A glutamine at the end of a helix, just ahead of a short strand, marks the centre of this site on the ribonuclease VapC from Bacteroidota. The binder is a nanobody. All structures and binding outcomes here are computed, not measured.

Target sequence: MVMLDTSIFIEYLRASNKTRTALYKLADTPLSLSSVTYYELLMGATNDLKKRDVYLLTQLLTILPFNDAVAEKASEIFHTLKQENKLIEFRDIFIAATAITHKTPLKTLNVKHFKRIKELILV

Starting nanobody: EVQLVESGGGLVKPGGSLRLSCAASGFTISNYNSFWFRQAPGKEREFVSAIIRSGTTFYADSVKGRFTISRDNAKNSLYLQMNSLRAEDTAVYYCVTRLSINGESNAYWGQGTLVTVSS

Co-folded model of the target and the binder:
């Protein structure tokens, strides 16, 4: 199982040639997303066609919840990054915490920011 | 026990109509997002229609204006009214509902019902 962050889905949705996207190249791999990524995709879908595309794209995927265990992990990540003066956006912290808590590697186009989180396995 | 059981498939002439049903048990269908998918022989599964929790509906471009998705909360059932049927609508049609079980949200599929559109 590989968790995808928001950047992977956005690349696919915007691409004129879907076959060159990271999502397309992950064929035959079980895929998941955090509920935070699901929220971000729906928030960015400003019309009915975009909403349909989000529902279609995610409907076969596992959506992993943001629960109390994920919230505890997210707090730990925040404090570590703050102490190191390496903070990233809070939504990325939530996505990383979901991946770590559910023991899944993360695929992202934003590798530079997620690499700051030592427990996170990037693929 | 979660079950989705499709019915109403059959043989129909081009231009004809069919109504597919999906009986849900073990959960309340209006609490979740539901879909119709189809698969023609030798082809990949194809999105047909969705109805989300709010009641908003979506359609594939190939069926828009011809097909209508609905649900009946009293019968705990999902429907697909198919009008102006074409040969390319021939497929096995699947009822799909996205459920949260054990903290994970996944798609659950019925067994399918065959629709054949032929002269």
């Amino acid at each position: 199982m590989v968790m995808l962050d928001t950047s992977i889905f956005i690349e696919y949705l915007r691409a004129s040639n879907k076959t060159r996207t990271a999502l397309y190249k992950l064929a035959d791999t079980p895929l998941s997303l955090s509920s935070v990524t699901y929220y971000e995709l729906l928030m960015g879908a400003t019309n009915d066609l975009k909403k349909r595309d989000v529902y279609l794209l995610t409907q076969l995927l596992t959506i992993l919840p943001f629960n109390d265990a994920v919230a505890e992990k997210a707090s730990e990540i925040f404090h570590t990054l703050k102490q190191e003066n390496k903070l990233i956006e809070f939504r990325d912290i939530f996505i990383a915490a979901t991946a770590i808590t559910h023991k899944t590697p993360l695929k992202t186009l934003n590798v530079k920011h997620f690499k700051r989180i030592k427990e996170l396995i990037l693929v | 026990e979660v079950q989705l059981v499709e019915s109403g498939g059959g043989l129909v002439k081009p231009g004809g109509s069919l109504r597919l049903s999906c009986a849900a048990s073990g959960f309340t269908i209006s609490n979740y997002n539901s879909f119709w998918f189809r698969q023609a022989p030798g082809k990949e599964r194809e999105f047909v229609s969705a109805i989300i929790r709010s009641g908003t509906t979506f359609y594939a471009d190939s069926v828009k204006g011809r097909f209508t998705i609905s649900r009946d909360n009293a019968k705990n059932s999902l429907y697909l009214q198919m009008n102006s049927l074409r040969a390319e609508d021939t497929a096995v049609y699947y009822c799909v509902t996205r459920l949260s079980i054990n903290g994970e949200s996944n798609a659950y599929w019925g067994q399918g019902t065959l629709v054949t559109v032929s002269s």

Numbering runs sequentially along each chain, without an antibody scheme. The target's glutamine, Gln59, meets binder Phe35, Phe37 and Arg98. Along the helix, the binder's CDR2 loop covers target Asp48, Lys51, Arg52 and Tyr55, while CDR3 follows the target strand from Thr62 to Leu64. Each mutant is compared with the parent sequence, the best design so far.

If F35L+S105L+N106Q is made, binding is likely to be much poorer. In the parent sequence, Phe35 rests against target Gln59, Ser105 pairs its backbone with target Ile63, and Asn106 hydrogen-bonds to target Thr62. The mutant cannot be placed reliably, so the loss cannot be traced to one contact.

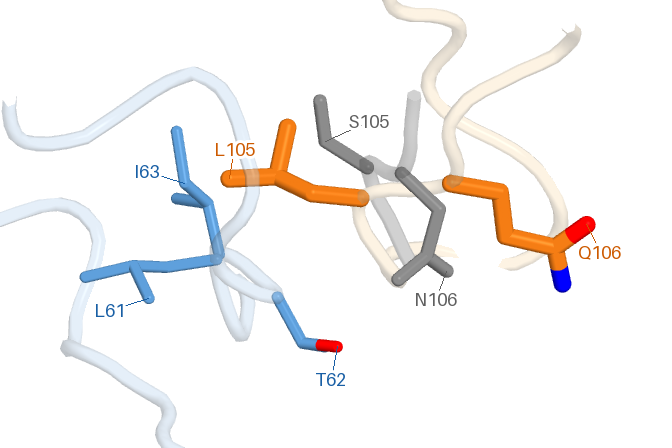
S105L+N106Q overlaid on the parent pose, with old side chains gray, new ones orange, and target Leu61, Thr62 and Ile63 blue. Only one of the repeated predictions is pictured each time, with dashes for its possible hydrogen bonds; the discussion ignores those that don't recur across predictions.

Following G103Q+S105Y, the nanobody is predicted to bind more weakly. Its Gly103 only grazes target Ile63 and Pro65, and Ser105 binds through its backbone. Larger side chains may disturb this close approach, although the mutant's position is uncertain.

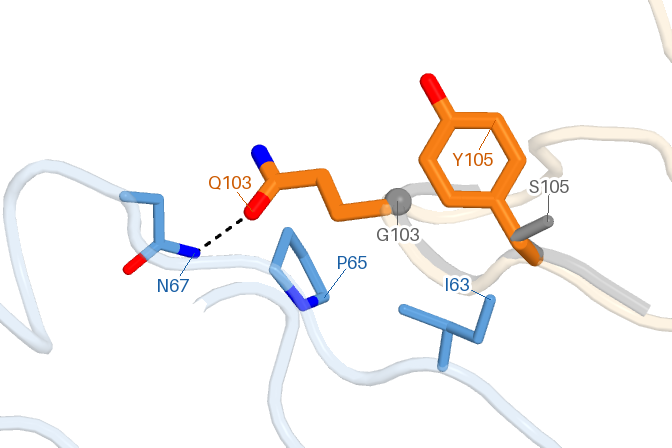
G103Q+S105Y beside target Ile63, Pro65 and Asn67.

Modelled binding after R98F+S105N is much weaker. Binder Arg98 hydrogen-bonds to the backbone of target Thr58, Gln59 and Leu61, which a phenyl ring cannot do. That may contribute, but Ser105 changes too, and no dependable complex emerges.

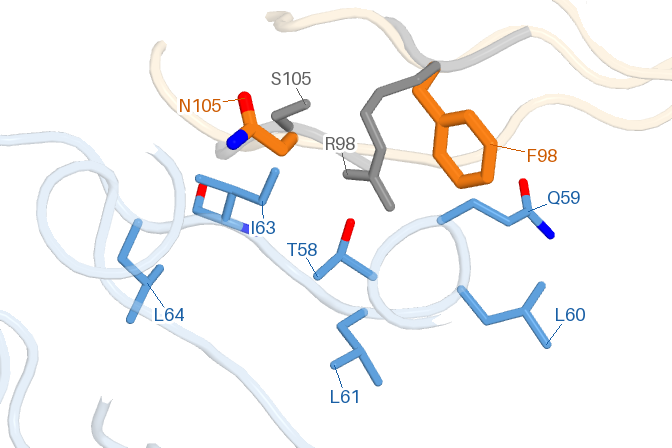
R98F+S105N overlaid on the parent pose near target Thr58, Gln59, Leu61 and Ile63.

The binder receives I52V+Y59G+R98E, and the predicted outcome is a steep decline, with no settled orientation. The replacements shorten the side chain against target Tyr55, loosen the backbone that bonds to target Arg52, and put an acid where Arg98 meets backbone carbonyls. Any of these could be costly.

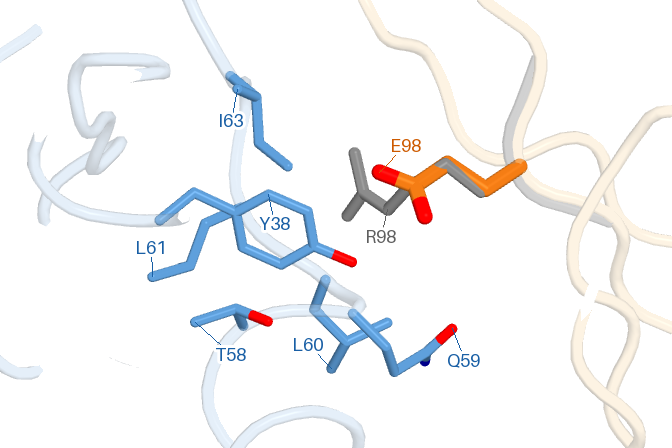
R98E overlaid on the parent pose near target Thr58, Gln59 and Leu61.

The binder with I52F+F58N+Y59W is expected to fall far short of the parent sequence. Its original Phe58 lies across target Asp48, Lys51, Arg52 and Tyr55, a surface asparagine is probably too small to cover. The bulkier rings at binder positions 52 and 59 may add crowding, but the placement is too uncertain to tell.

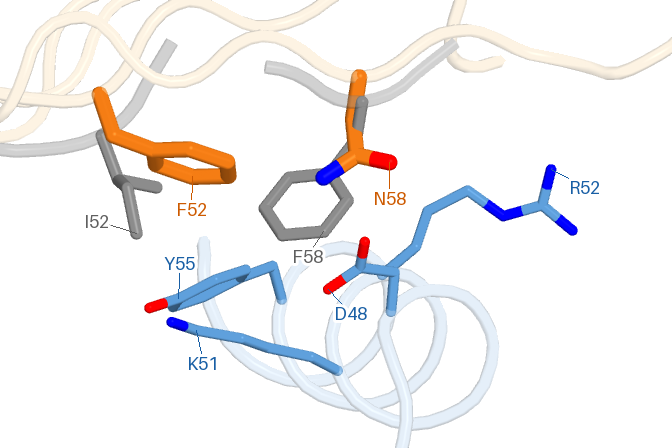
I52F+F58N beside target Asp48, Lys51, Arg52 and Tyr55.

If R98A+S105M+N106D is made, binding is likely to be far poorer. All three original residues hydrogen-bond to the target between Thr58 and Ile63, and alanine cannot replace arginine's donors. With no trustworthy structure, a loosened CDR3 remains an inference.

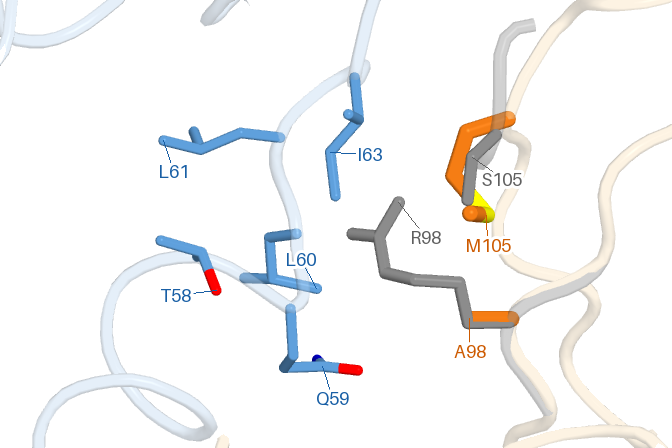
R98A+S105M overlaid on the parent pose near target Thr58, Gln59, Leu61 and Ile63.

Following T57I+F58Y+A107G, the nanobody is predicted to bind about as strongly as before, and the parent sequence is retained. Binder Tyr58 covers the same helix residues as phenylalanine, suggesting that either ring serves. Binder position 57 still lacks a steady contact, and position 107 still just brushes target Gln59.

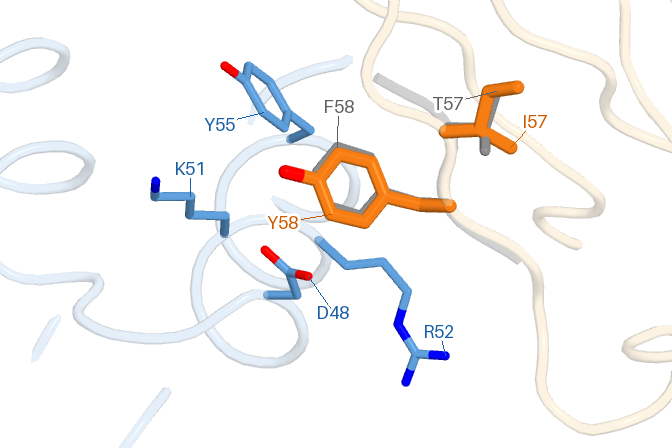
T57I+F58Y with target Asp48, Lys51, Arg52 and Tyr55.

Computed binding after F35Y+F58E is much weaker, and the complex is poorly defined. Glutamate might seem suited to target Lys51 and Arg52, but it sacrifices the ring and could repel target Asp48. The hydroxyl added at binder position 35, near target Gln59, may also interfere.

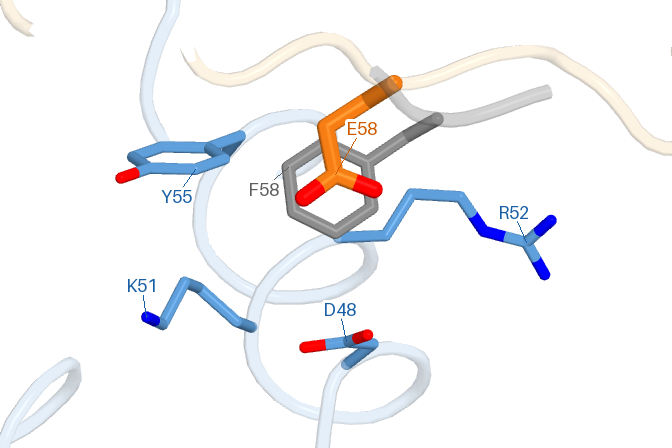
F58E beside target Asp48, Lys51, Arg52 and Tyr55.

The replacements V96L+N106T are made, and the predicted outcome is essentially no change, so neither is kept. Binder Thr106 touches target Thr62 without asparagine's hydrogen bond, while Leu96 just reaches target Gln59 and Leu60. That hydrogen bond appears dispensable in this setting.

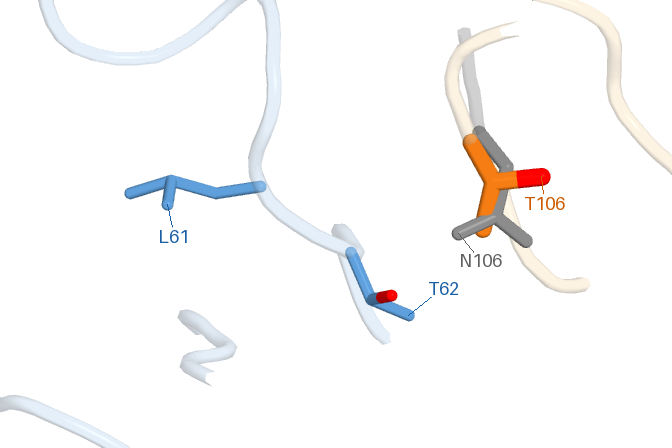
N106T beside target Leu61 and Thr62.

The binder with T56K+F58Y+R98H is predicted to outbind the parent sequence by a wide margin, and takes its place. Where Thr56 has no steady partner, Lys56 forms a salt bridge with target Asp48, and Tyr58 preserves the ring contacts. His98 stays against target Gln59 and Ile63, though of arginine's backbone bonds it keeps only that to Gln59. Binder Asn33 gains a hydrogen bond to the same glutamine, and binder Phe37 shifts from it to target Leu60. The new charge pair and a better fit around the glutamine are both plausible causes, and this mutant does not separate them.

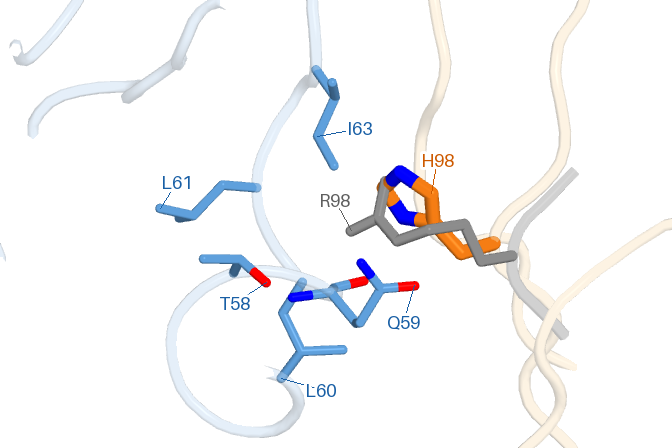
R98H among target Thr58, Gln59, Leu60, Leu61 and Ile63.

If L99V+E104I is made, binding is likely to be better, and both replacements are carried forward. Binder Glu104 touches target Thr62 and Leu64, whereas Ile104 meets only the leucine, plausibly a better partner for a nonpolar side chain. Binder position 99 has no steady contact in either form but could influence the loop's shape. The hydrogen bond from His98 moves to the backbone of target Leu61.

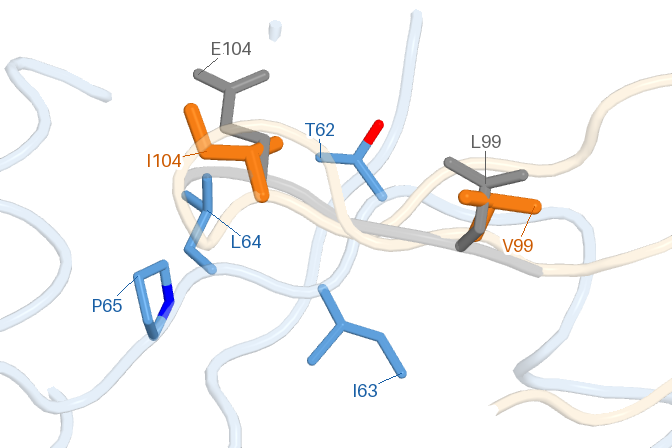
L99V+E104I with target Thr62, Ile63, Leu64 and Pro65.

Predicted binding after F35L+Y59R is stronger, making this mutant the parent sequence. Binder Leu35 still rests against target Gln59, and Arg59 keeps the backbone hydrogen bond to target Arg52. Binder Asn33 now also nestles against the glutamine, perhaps because leucine leaves more room. F35L also belongs to an earlier losing mutant, a reminder that a combination's result need not apply to each member.

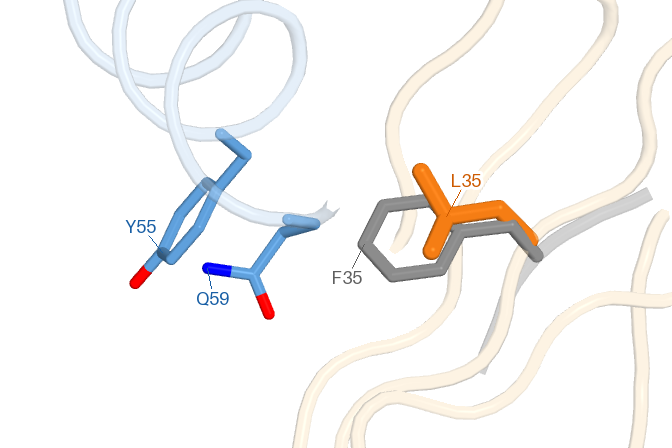
F35L beside target Tyr55 and Gln59.

Following L35F+K56S+H98R, the nanobody is expected to bind far more weakly. Ser56 loses the salt bridge to target Asp48. Arg98 recovers its original backbone bonds and Phe35 touches target Tyr55 and Gln59, yet binder Asn33 lets go of that glutamine and Phe37 returns to it from target Leu60. Arginine's extra hydrogen bonds apparently cannot offset these changes.

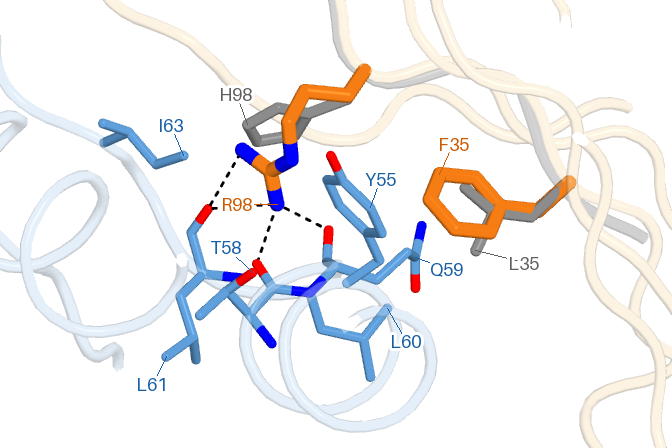
L35F+H98R among target Tyr55, Thr58, Gln59, Leu61 and Ile63.

The binder is given R59Y+G103H, and the computed outcome is a large decline, without a reliable placement. Tyrosine at binder position 59 supports the same backbone bond in earlier designs. Suspicion therefore leans toward histidine, which may not fit where glycine skims target Ile63 and Pro65.

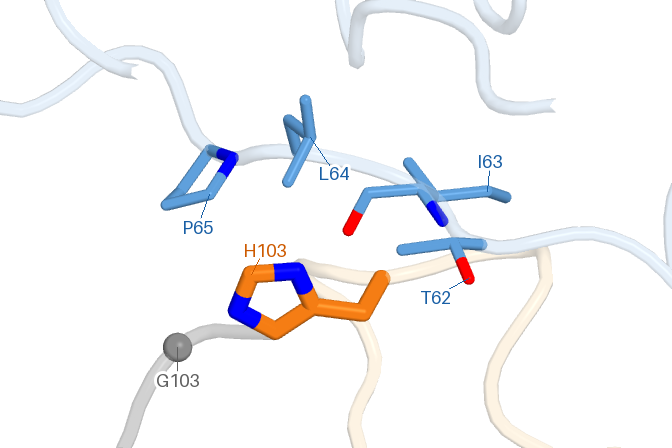
G103H overlaid on the parent pose near target Thr62, Ile63, Leu64 and Pro65.

The binder with N33I+S105D is predicted to underperform the parent sequence severely. Its Asn33 hydrogen-bonds to target Tyr38 and Gln59, which isoleucine's side chain cannot do, and aspartate brings a charge beside the strand pairing. The resulting geometry is too uncertain to distinguish these effects.

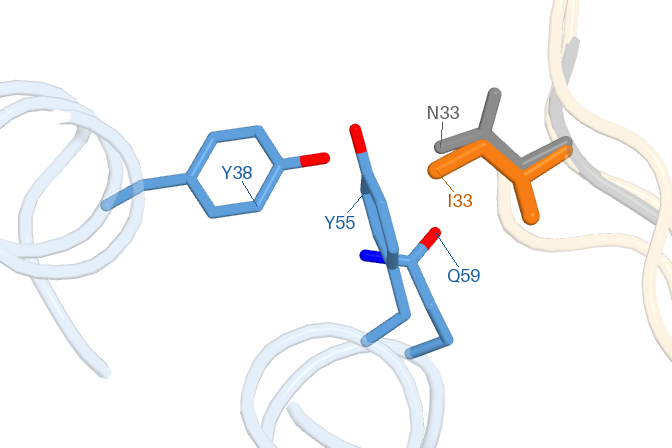
N33I overlaid on the parent pose near target Tyr38, Tyr55 and Gln59.

If N33Q+S105K is made, binding is likely to be much poorer. Glutamine keeps the amide but may overreach target Tyr38 and Gln59, while lysine adds length and charge beside target Ile63. No well-defined complex is available to support either explanation.

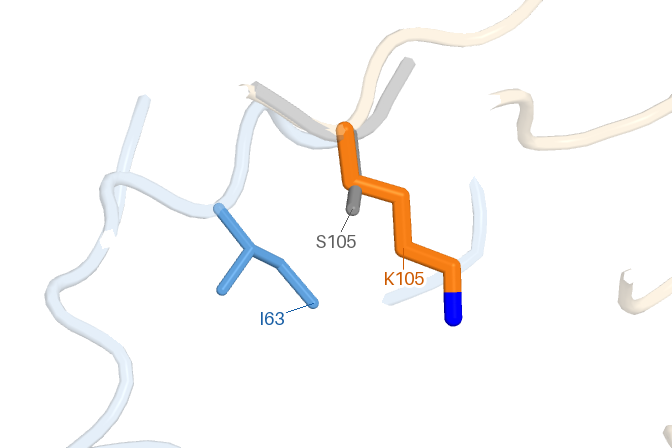
S105K beside target Ile63.

The best design overall carries F35L+T56K+F58Y+Y59R+R98H+L99V+E104I. Its interface is modelled with confidence, and it is predicted to bind far better than the starting nanobody.

Final sequence: EVQLVESGGGLVKPGGSLRLSCAASGFTISNYNSLWFRQAPGKEREFVSAIIRSGKTYRADSVKGRFTISRDNAKNSLYLQMNSLRAEDTAVYYCVTHVSINGISNAYWGQGTLVTVSS

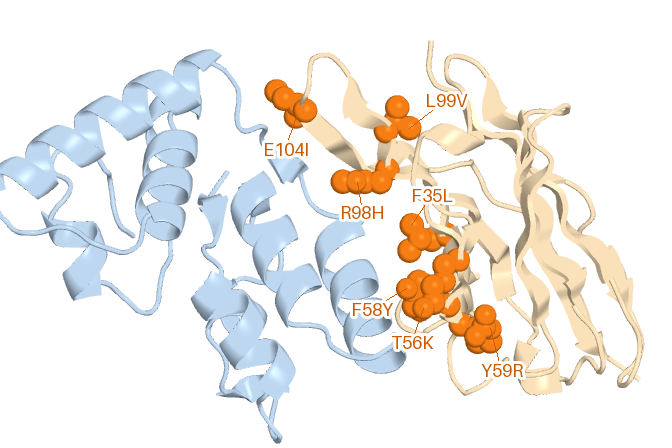
The final complex, with the target pale blue, the binder pale orange and side chains that differ from the start as orange spheres.

Along the target helix, the predictions favor an aromatic ring at binder position 58, flanked by complementary charges: Lys56 for target Asp48 and Asp61 for target Arg52. Binder Arg59 also bonds to that arginine through its backbone. Nonpolar binder residues Phe37, Phe47, Ile52 and Trp109 together cover target Tyr55, Leu56 and Leu60. Around target Gln59, the favored arrangement is compact, with a short amide at binder position 33, leucine at 35 and histidine as a hydrogen-bonding partner at 98.

Along the strand, the predictions favor a nonpolar residue at binder position 104 against target Leu64, with small Gly103 and Ser105 retained around the backbone pairing to target Ile63. They disfavor mutants that enlarge those two residues, remove the ring at 58, replace Asn33, or leave position 98 without a side-chain donor. Because every replacement comes in company, these preferences are best applied as combinations.